# Fitting a nanobody to a YbjN domain

How can a binder cover a sheet where nonpolar side chains lie among polar and charged ones, with flexible loops at its edges? Burying nonpolar surface is favorable, but polar groups that lose their water need new partners. That is the problem posed by this site on the YbjN domain-containing protein of Corynebacterium argentoratense.

Target: MPTNSTNDSAHPDACTPVDAERIRAFTYKLGVTATLNGSTVAYAYPEATFGFSVLDIPQQPQQLVSEAVWSSAVPTQDAPLVLAACNEWNLHNITPALHFIEPGGDHAGYLALRMHRSAIVDAGLSDNQLGAFITTTIELGRRCCAWLETQLPNAINAADVKGQ

Starting nanobody: QVQLQESGGGLVQPGGSLRLSCAASGSVFRIYYAGWYRQAPGKQREQVATITDGGTINYADSVKGRFTISRDNAKNTVYLQMNSLKPEDTAVYYCNAVLSTYTPFIEESWGQGTQVTVSS

In silico complex, binder last:
């Protein structure tokens, strides 16, 4: 129980600094294992990996940043479809921001799609605010991935790119 | 793992100019922040110039009007144009960046440094 956190009126809603350990503490609530790489906490789902990082840049407010990578890759010849999909998603959705890159290397000939979201957190976040950021980021990112499956018929699992 | 490589250092007379370059290796997606720092013998490292992905630029007072930071996102390269160099600018200059690659990891990286010597 308690939760402690089911009652915002009687316990601290204090905003405290965000760090990787607080982010990783949500592993229990998400039901997936967190991986920590440097300062990034990553949660892997079948359709995307979501990384969460606290970004400290001199003379800028502290940010909590999520970057996610769709687990599929798209042949570069389909770049016009990818551009159209990113534009359509971003026109109708505030978050995540959707874009693509060419990773190169072992993924030459393919595009990767990425999702981005951030929030200013230099005043800290309460546990409820942090949890809401993490869970909505993953939920909306997974919706974006499901939508991409409907838009990009030639996408393949990125793990299979090297197998060719 | 992204690596930063500085170039363009060297020996120059007072009043001369140098252009430092910092190139990021690997599949860099986004540079959130880049900066130039310097360390003279016996002194602490100091910030010289910084630039963010939003275009905010800051300079140390000692270099304002003489140094210009810029970046070329297509080349993942950050530059420091140093004009009107003075002997007190002599130092090892380090590039620093906070960036992400095509994996969803954000990392801070430092170059190995390039020597700038201004001597008459």

Residues are numbered sequentially along each chain, without an antibody numbering scheme. Structures are computed, and every verdict on binding comes from a prediction of the interface rather than a measurement. Each trial alters the working design, initially the starting nanobody, and is compared with it. Replacements are carried forward only where stated.

## CDR3 and CDR1 over the sheet

Problem 1. Binder I106 rests against target S53 and V65, with a backbone hydrogen bond to T40. What does I106→Y do?

Solution. Predicted binding is greatly reduced, and no reliable bound arrangement emerges. The aromatic ring is probably too bulky for this spot.

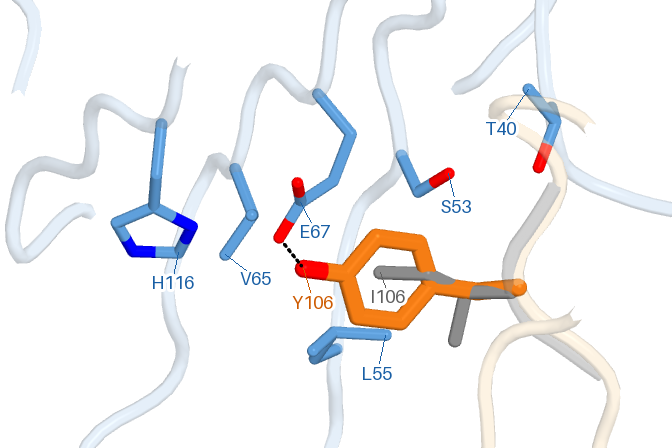
I106→Y near target T40, S53 and V65, with the old side chain gray, the new one orange and target residues blue. Each close-up shows one of several predicted models, with close polar atoms joined by dashes; some don't hold up in repeat predictions, and the text doesn't count them.

Problem 2. Binder Y32 touches target L55, E67 and H116 and hydrogen-bonds to E67, while I106 meets S53 and V65. How does Y32→F + I106→S fare?

Solution. The predicted loss is large, and the binder cannot be placed with confidence. Removing the hydroxyl at 32, the nonpolar bulk at 106, or both could be responsible.

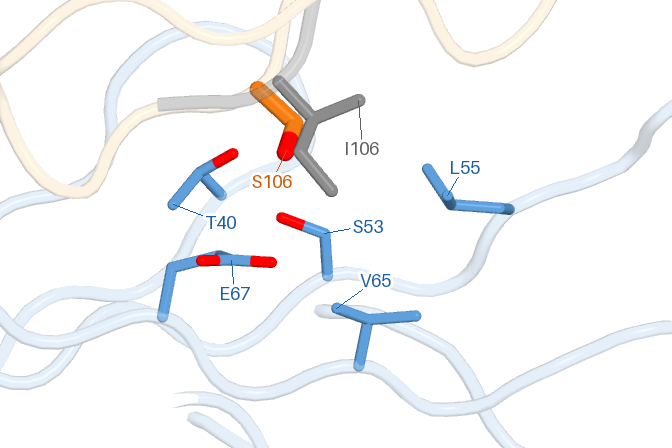
I106→S near target T40, S53 and V65.

Problem 3. Neither I31 nor E108 of the binder keeps in contact with the target. What follows from I31→L + E108→Q?

Solution. Predicted binding is essentially unchanged. Binder Y32 picks up target V65, but both new side chains stay clear of the interface, which likely explains the tolerance.

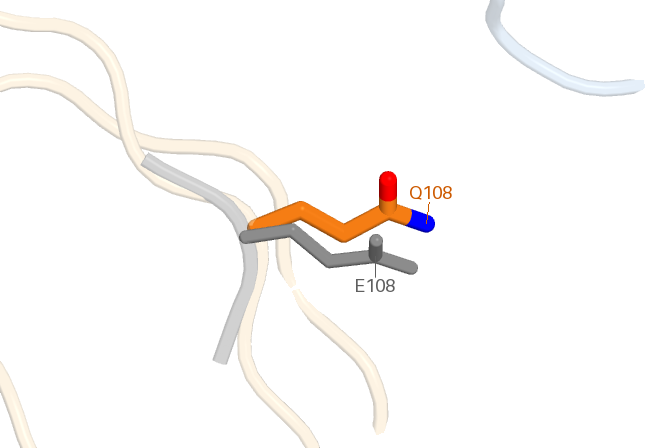
E108→Q, with no target residue near enough to draw.

## The target's loops and neighboring strands

Problem 4. Binder T52, in CDR2, leans on target Q60. What is the effect of T52→H?

Solution. Predicted binding stays about level. Histidine touches target I57 and Q60 and hydrogen-bonds to the P58 backbone, while binder Q47 bonds to Q59. At this loop, added bonds may merely repay the cost of displacing water.

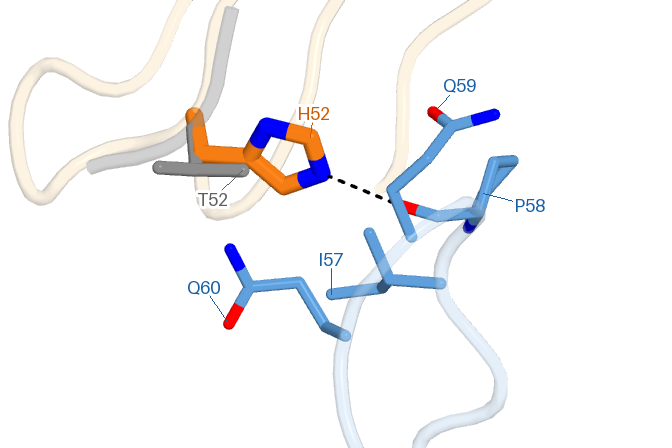
T52→H beside target I57, P58, Q59 and Q60.

Problem 5. Binder T101 hydrogen-bonds to target R114 through its backbone. How does T101→Q compare?

Solution. Predicted binding is improved, and Q101 enters the working design. The backbone bond persists. Binder R30 now touches target H116, while Y32 reaches V65 and hydrogen-bonds to H116. The benefit seems indirect, perhaps through better seating of CDR1.

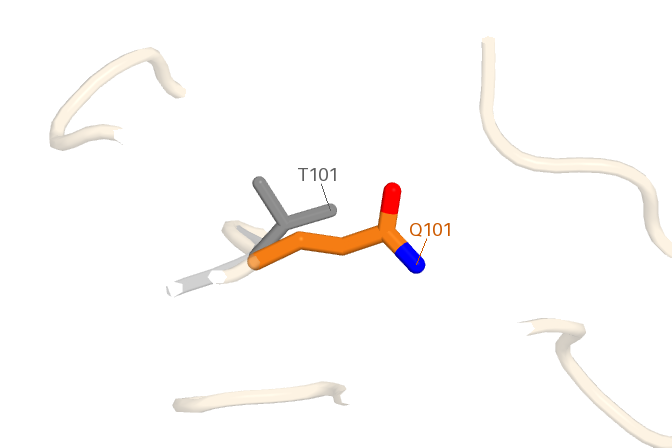
T101→Q, with no target residue within drawing range.

Problem 6. Binder S27 touches target P103 and bonds to its backbone; binder P104 lies over T49, G51, E67 and V69. What about S27→E + P104→L?

Solution. The predicted effect is negative. Glutamate only grazes the target's loop, and leucine trades G51 for A68. Binder Y102 loses its backbone bond to R114, and F105 and I106 lose some packing. Proline may hold CDR3 in shape, though either replacement could be the cause.

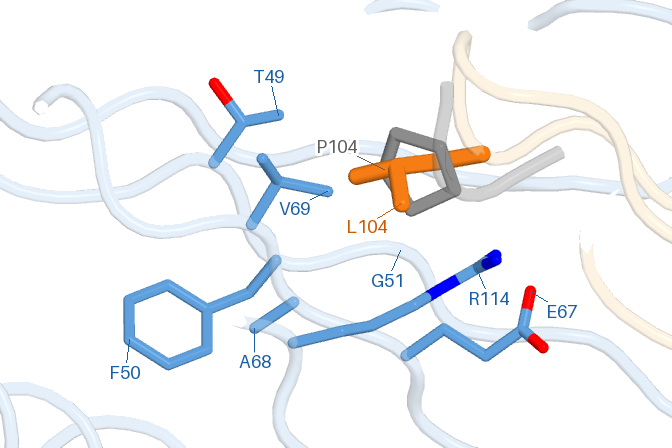
P104→L over target T49, G51, E67, A68 and V69.

## CDR2 and CDR1 around the target's 55–60 stretch

Problem 7. Binder N58 touches and hydrogen-bonds to target Q59. What happens with N58→L?

Solution. A large predicted loss follows. Leucine still touches Q59 but its side chain cannot hydrogen-bond. The bonds from binder Y32 to H116 and S100 to E67 also vanish, suggesting that this polar contact helps position the whole binder.

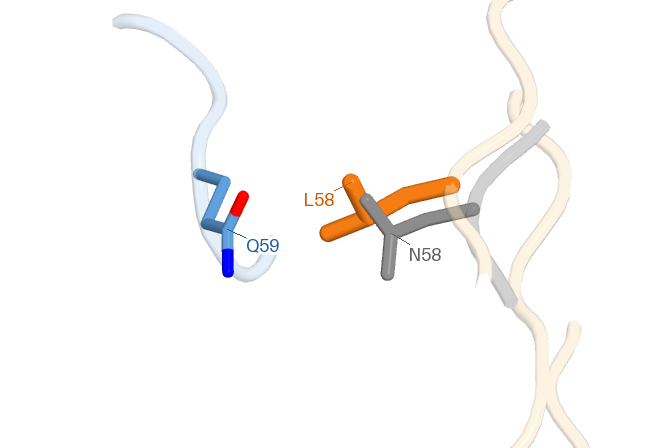
N58→L next to target Q59.

Problem 8. Binder Y32 covers target L55, V65 and E67 and hydrogen-bonds to E67 and H116. How does Y32→T perform?

Solution. Predicted binding is sharply reduced. Threonine just brushes L55, while binder S27 parts from target P103 and F29 from E67. Its hydroxyl apparently sits on too short a side chain to stand in for tyrosine's.

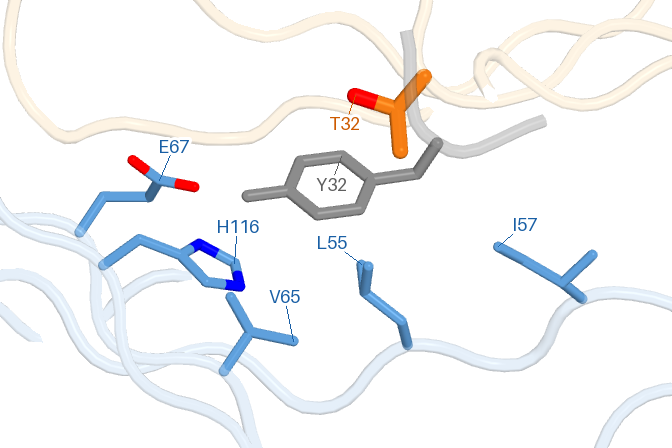
Y32→T among target L55, V65, E67 and H116.

Problem 9. Binder T50 makes only faint contact with target Q59. What does T50→K bring?

Solution. The predicted effect is strongly negative. Lysine gains a hydrogen bond to the target's P58 backbone, so the contacts do not explain the result. Confining a long, charged side chain may cost more than the bond returns.

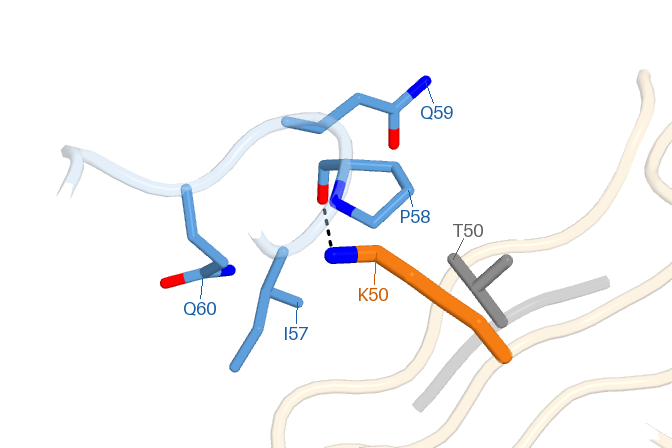
T50→K near target P58 and Q59.

Problem 10. Binder Y33 lies against target I57 and P58. What comes of Y33→K?

Solution. The predicted loss is large. Lysine finds no lasting partner, the binder moves, and its S27, R30 and Y32 all lose contacts. The nonpolar patch presumably suits a broad ring better than a flexible, charged chain.

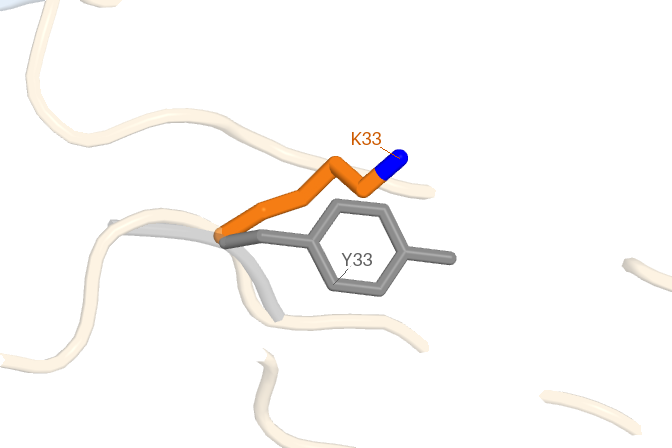
Y33→K, with the old binder overlaid on the new pose and no target residue near enough to draw.

## The center of the sheet and its margins

Problem 11. In the working design, binder I106 meets target S53, L55, V65 and E67 and keeps its backbone bond to T40. What does I106→F do?

Solution. Predicted binding is greatly reduced, with no dependable model of the complex. Phenylalanine fares like tyrosine, pointing to the ring's size or shape rather than the hydroxyl.

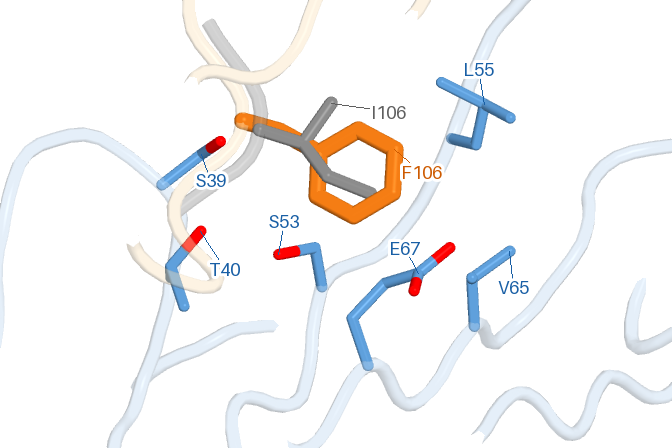
I106→F near target T40, S53, L55, V65 and E67.

Problem 12. Binder T50 skims target Q59. Binder Y102 touches V69, P103, H107 and A112, with a backbone bond to R114. How does T50→V + Y102→F fare?

Solution. This pair gives a large predicted loss. Valine still skims Q59; phenylalanine keeps H107, A112 and R114 but leaves V69 and P103. CDR1 also loses contacts. Each replacement removes a hydroxyl, and their effects cannot be separated.

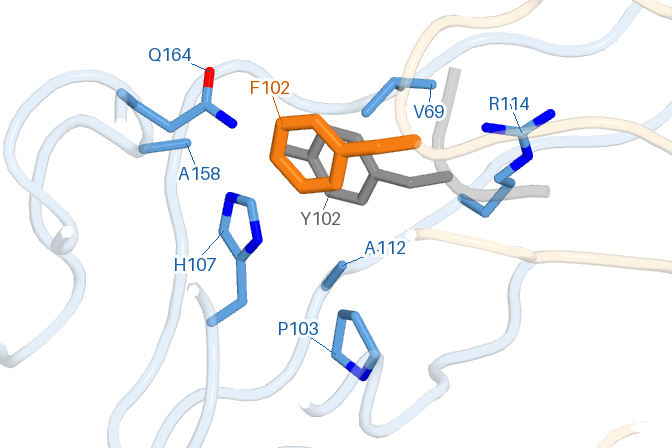
Y102→F near target V69, P103, H107, A112 and R114.

Problem 13. Binder Y32 spans target L55, V65, E67 and H116. What is the result of Y32→S?

Solution. The predicted effect is heavily negative. Serine makes no consistent contact, and binder S27 and F29 lose contacts as they do with threonine. A new salt bridge from binder R30 to target E67 does not compensate, again suggesting that tyrosine's reach matters.

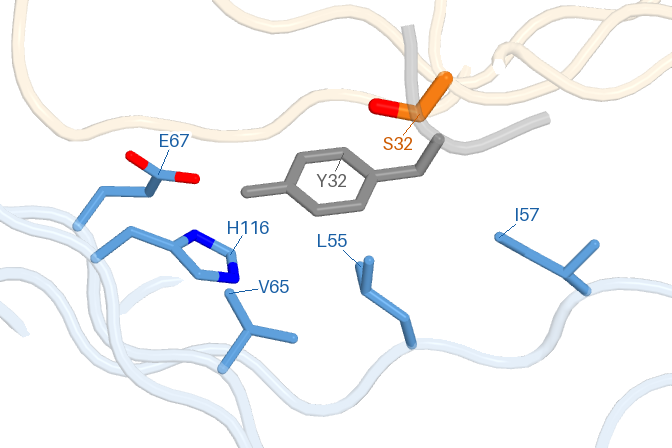
Y32→S among target L55, V65, E67 and H116.

Problem 14. Binder F105 touches target N37, T40 and A42, while E107 has no regular partner. What about F105→V + E107→Q?

Solution. There is a predicted gain, and both join the working design. Valine keeps N37 and T40 but not A42; glutamine stays unengaged. A smaller side chain may fit this edge better, or removing a negative charge may help. The contacts do not settle it.

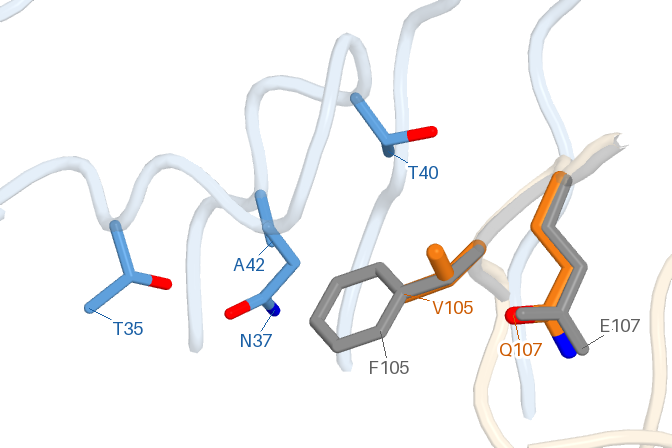
F105→V + E107→Q near target N37, T40 and A42.

Problem 15. Binder Y102 touches target V69, P103, H107 and A112 and bonds to R114 through its backbone. Binder I106 meets S53, V65 and E67. How does Y102→N + I106→L compare?

Solution. Predicted binding is improved, and the working design takes both. Asparagine gives up most of tyrosine's contacts but touches target P103 and bonds to its backbone. Leucine keeps S53 and the T40 backbone bond. Binder S27 bonds to the target's E102 backbone, F29 reaches H116 and Q47 bonds to Q59, although Y32 loses its H116 bond. Better polar pairing may contribute, but neither replacement can be credited alone.

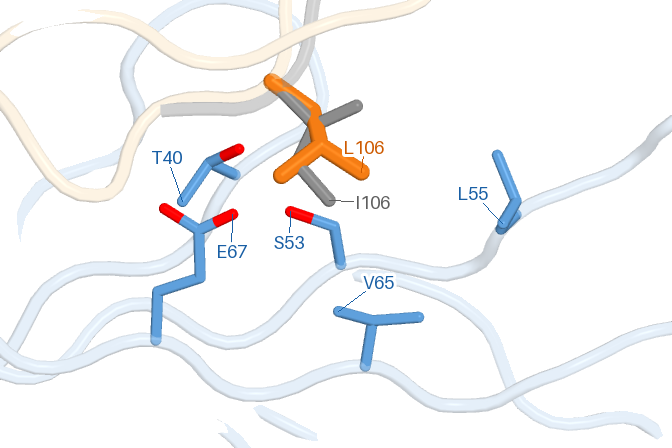
I106→L near target T40, S53, V65 and E67.

## The target's 49–60 strand and loop

Problem 16. Binder Y33 covers target I57 and P58, and binder P104 covers T49, F50, G51, E67 and V69. What follows from Y33→R + P104→K?

Solution. The predicted loss is large, and no trustworthy placement is found. Both replacements put a charge where a ring was packed. Arginine may share lysine's difficulty at 33, but the causes are mixed.

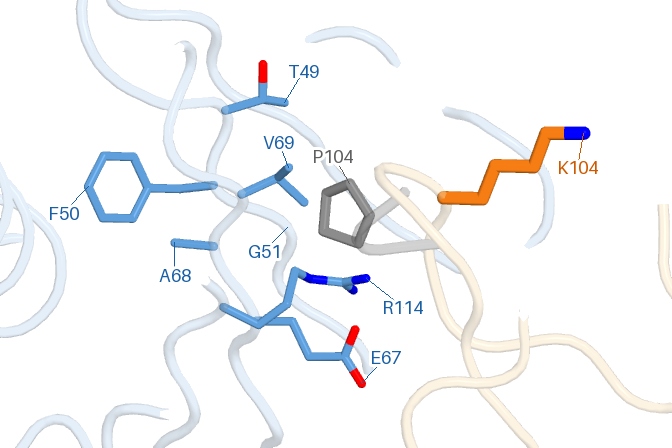
P104→K overlaid on the earlier design's pose, near target T49, G51, E67 and V69.

Problem 17. Binder T52 now touches target I57 and Q60. What does T52→E do?

Solution. Predicted binding is reduced. Glutamate keeps those contacts and hydrogen-bonds to Q60, but binder Q47 and N58 lose contacts with Q59. Since histidine is tolerated, charge seems a likelier cause than size.

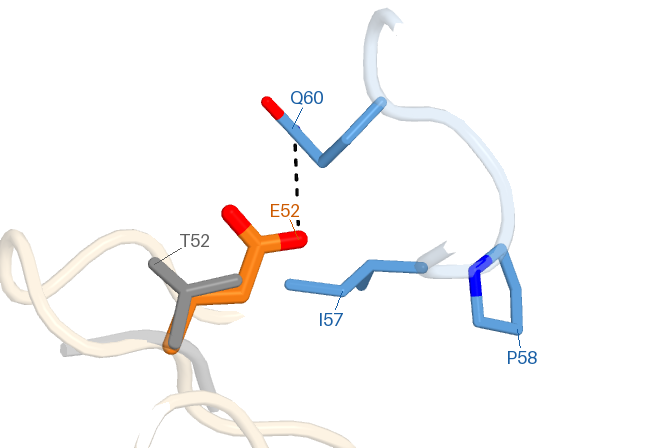
T52→E beside target I57, P58 and Q60.

Problem 18. Binder Q101 has a backbone bond to target R114, and binder P104 sits over G51 and its neighbors. How does Q101→Y + P104→K fare?

Solution. The predicted effect is strongly negative, and the bound position is uncertain. Every trial replacing this proline brings a predicted loss, consistent with a role in shaping CDR3, although none changes it alone.

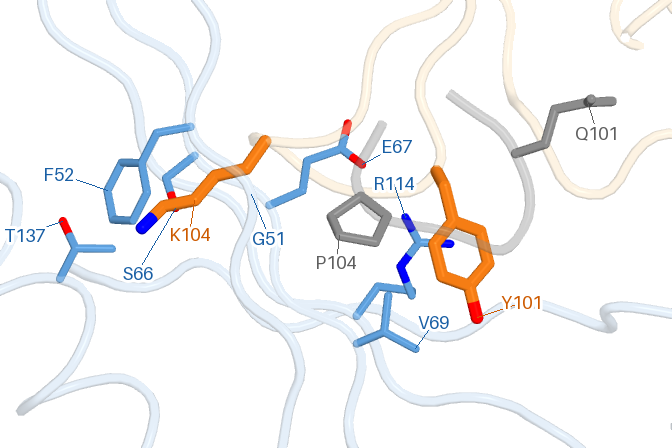
Q101→Y + P104→K overlaid on the earlier design's pose, near target G51, E67, V69 and R114.

## What this target wants from a binder

The best design comes from trial 15 and carries T101→Q + Y102→N + F105→V + I106→L + E107→Q. Its interface is confidently modelled, and predicted binding is greatly improved over the start.

Final nanobody: QVQLQESGGGLVQPGGSLRLSCAASGSVFRIYYAGWYRQAPGKQREQVATITDGGTINYADSVKGRFTISRDNAKNTVYLQMNSLKPEDTAVYYCNAVLSQNTPVLQESWGQGTQVTVSS

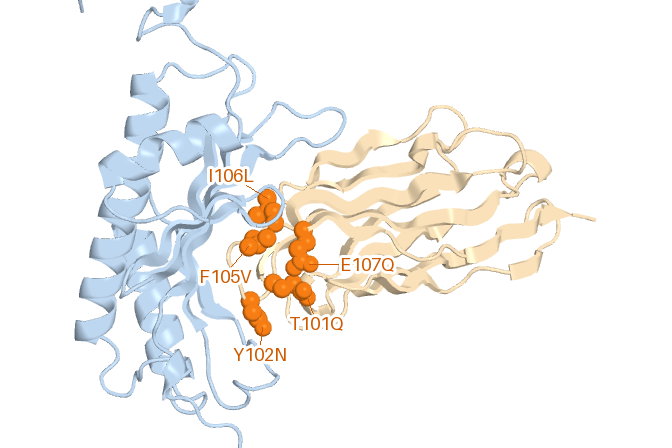
The final complex, with the target pale blue, the binder pale orange and side chains that differ from the start as orange spheres.

In CDR1, the predictions favor tyrosine at 32, covering target L55 and V65 while bonding to E67, and a ring at 33 against I57 and P58. Binder F29 adds cover over I101, R114 and H116. In CDR2, they favor N58 as a polar partner for target Q59, threonine at 50, and threonine or histidine at 52.

In CDR3, they favor glutamine at 101 and a branched aliphatic side chain at 106, with backbone bonds to target R114 and T40 respectively. Binder S100 bonds to E67, and P104 over G51 seems worth keeping. N102, V105, L106 and Q107 are supported only in their tested pairs.

The predictions argue against aromatic rings at 106, short side chains at 32, leucine at 58, lysine at 33 or 50, and glutamate at 52, even where a new hydrogen bond or salt bridge appears.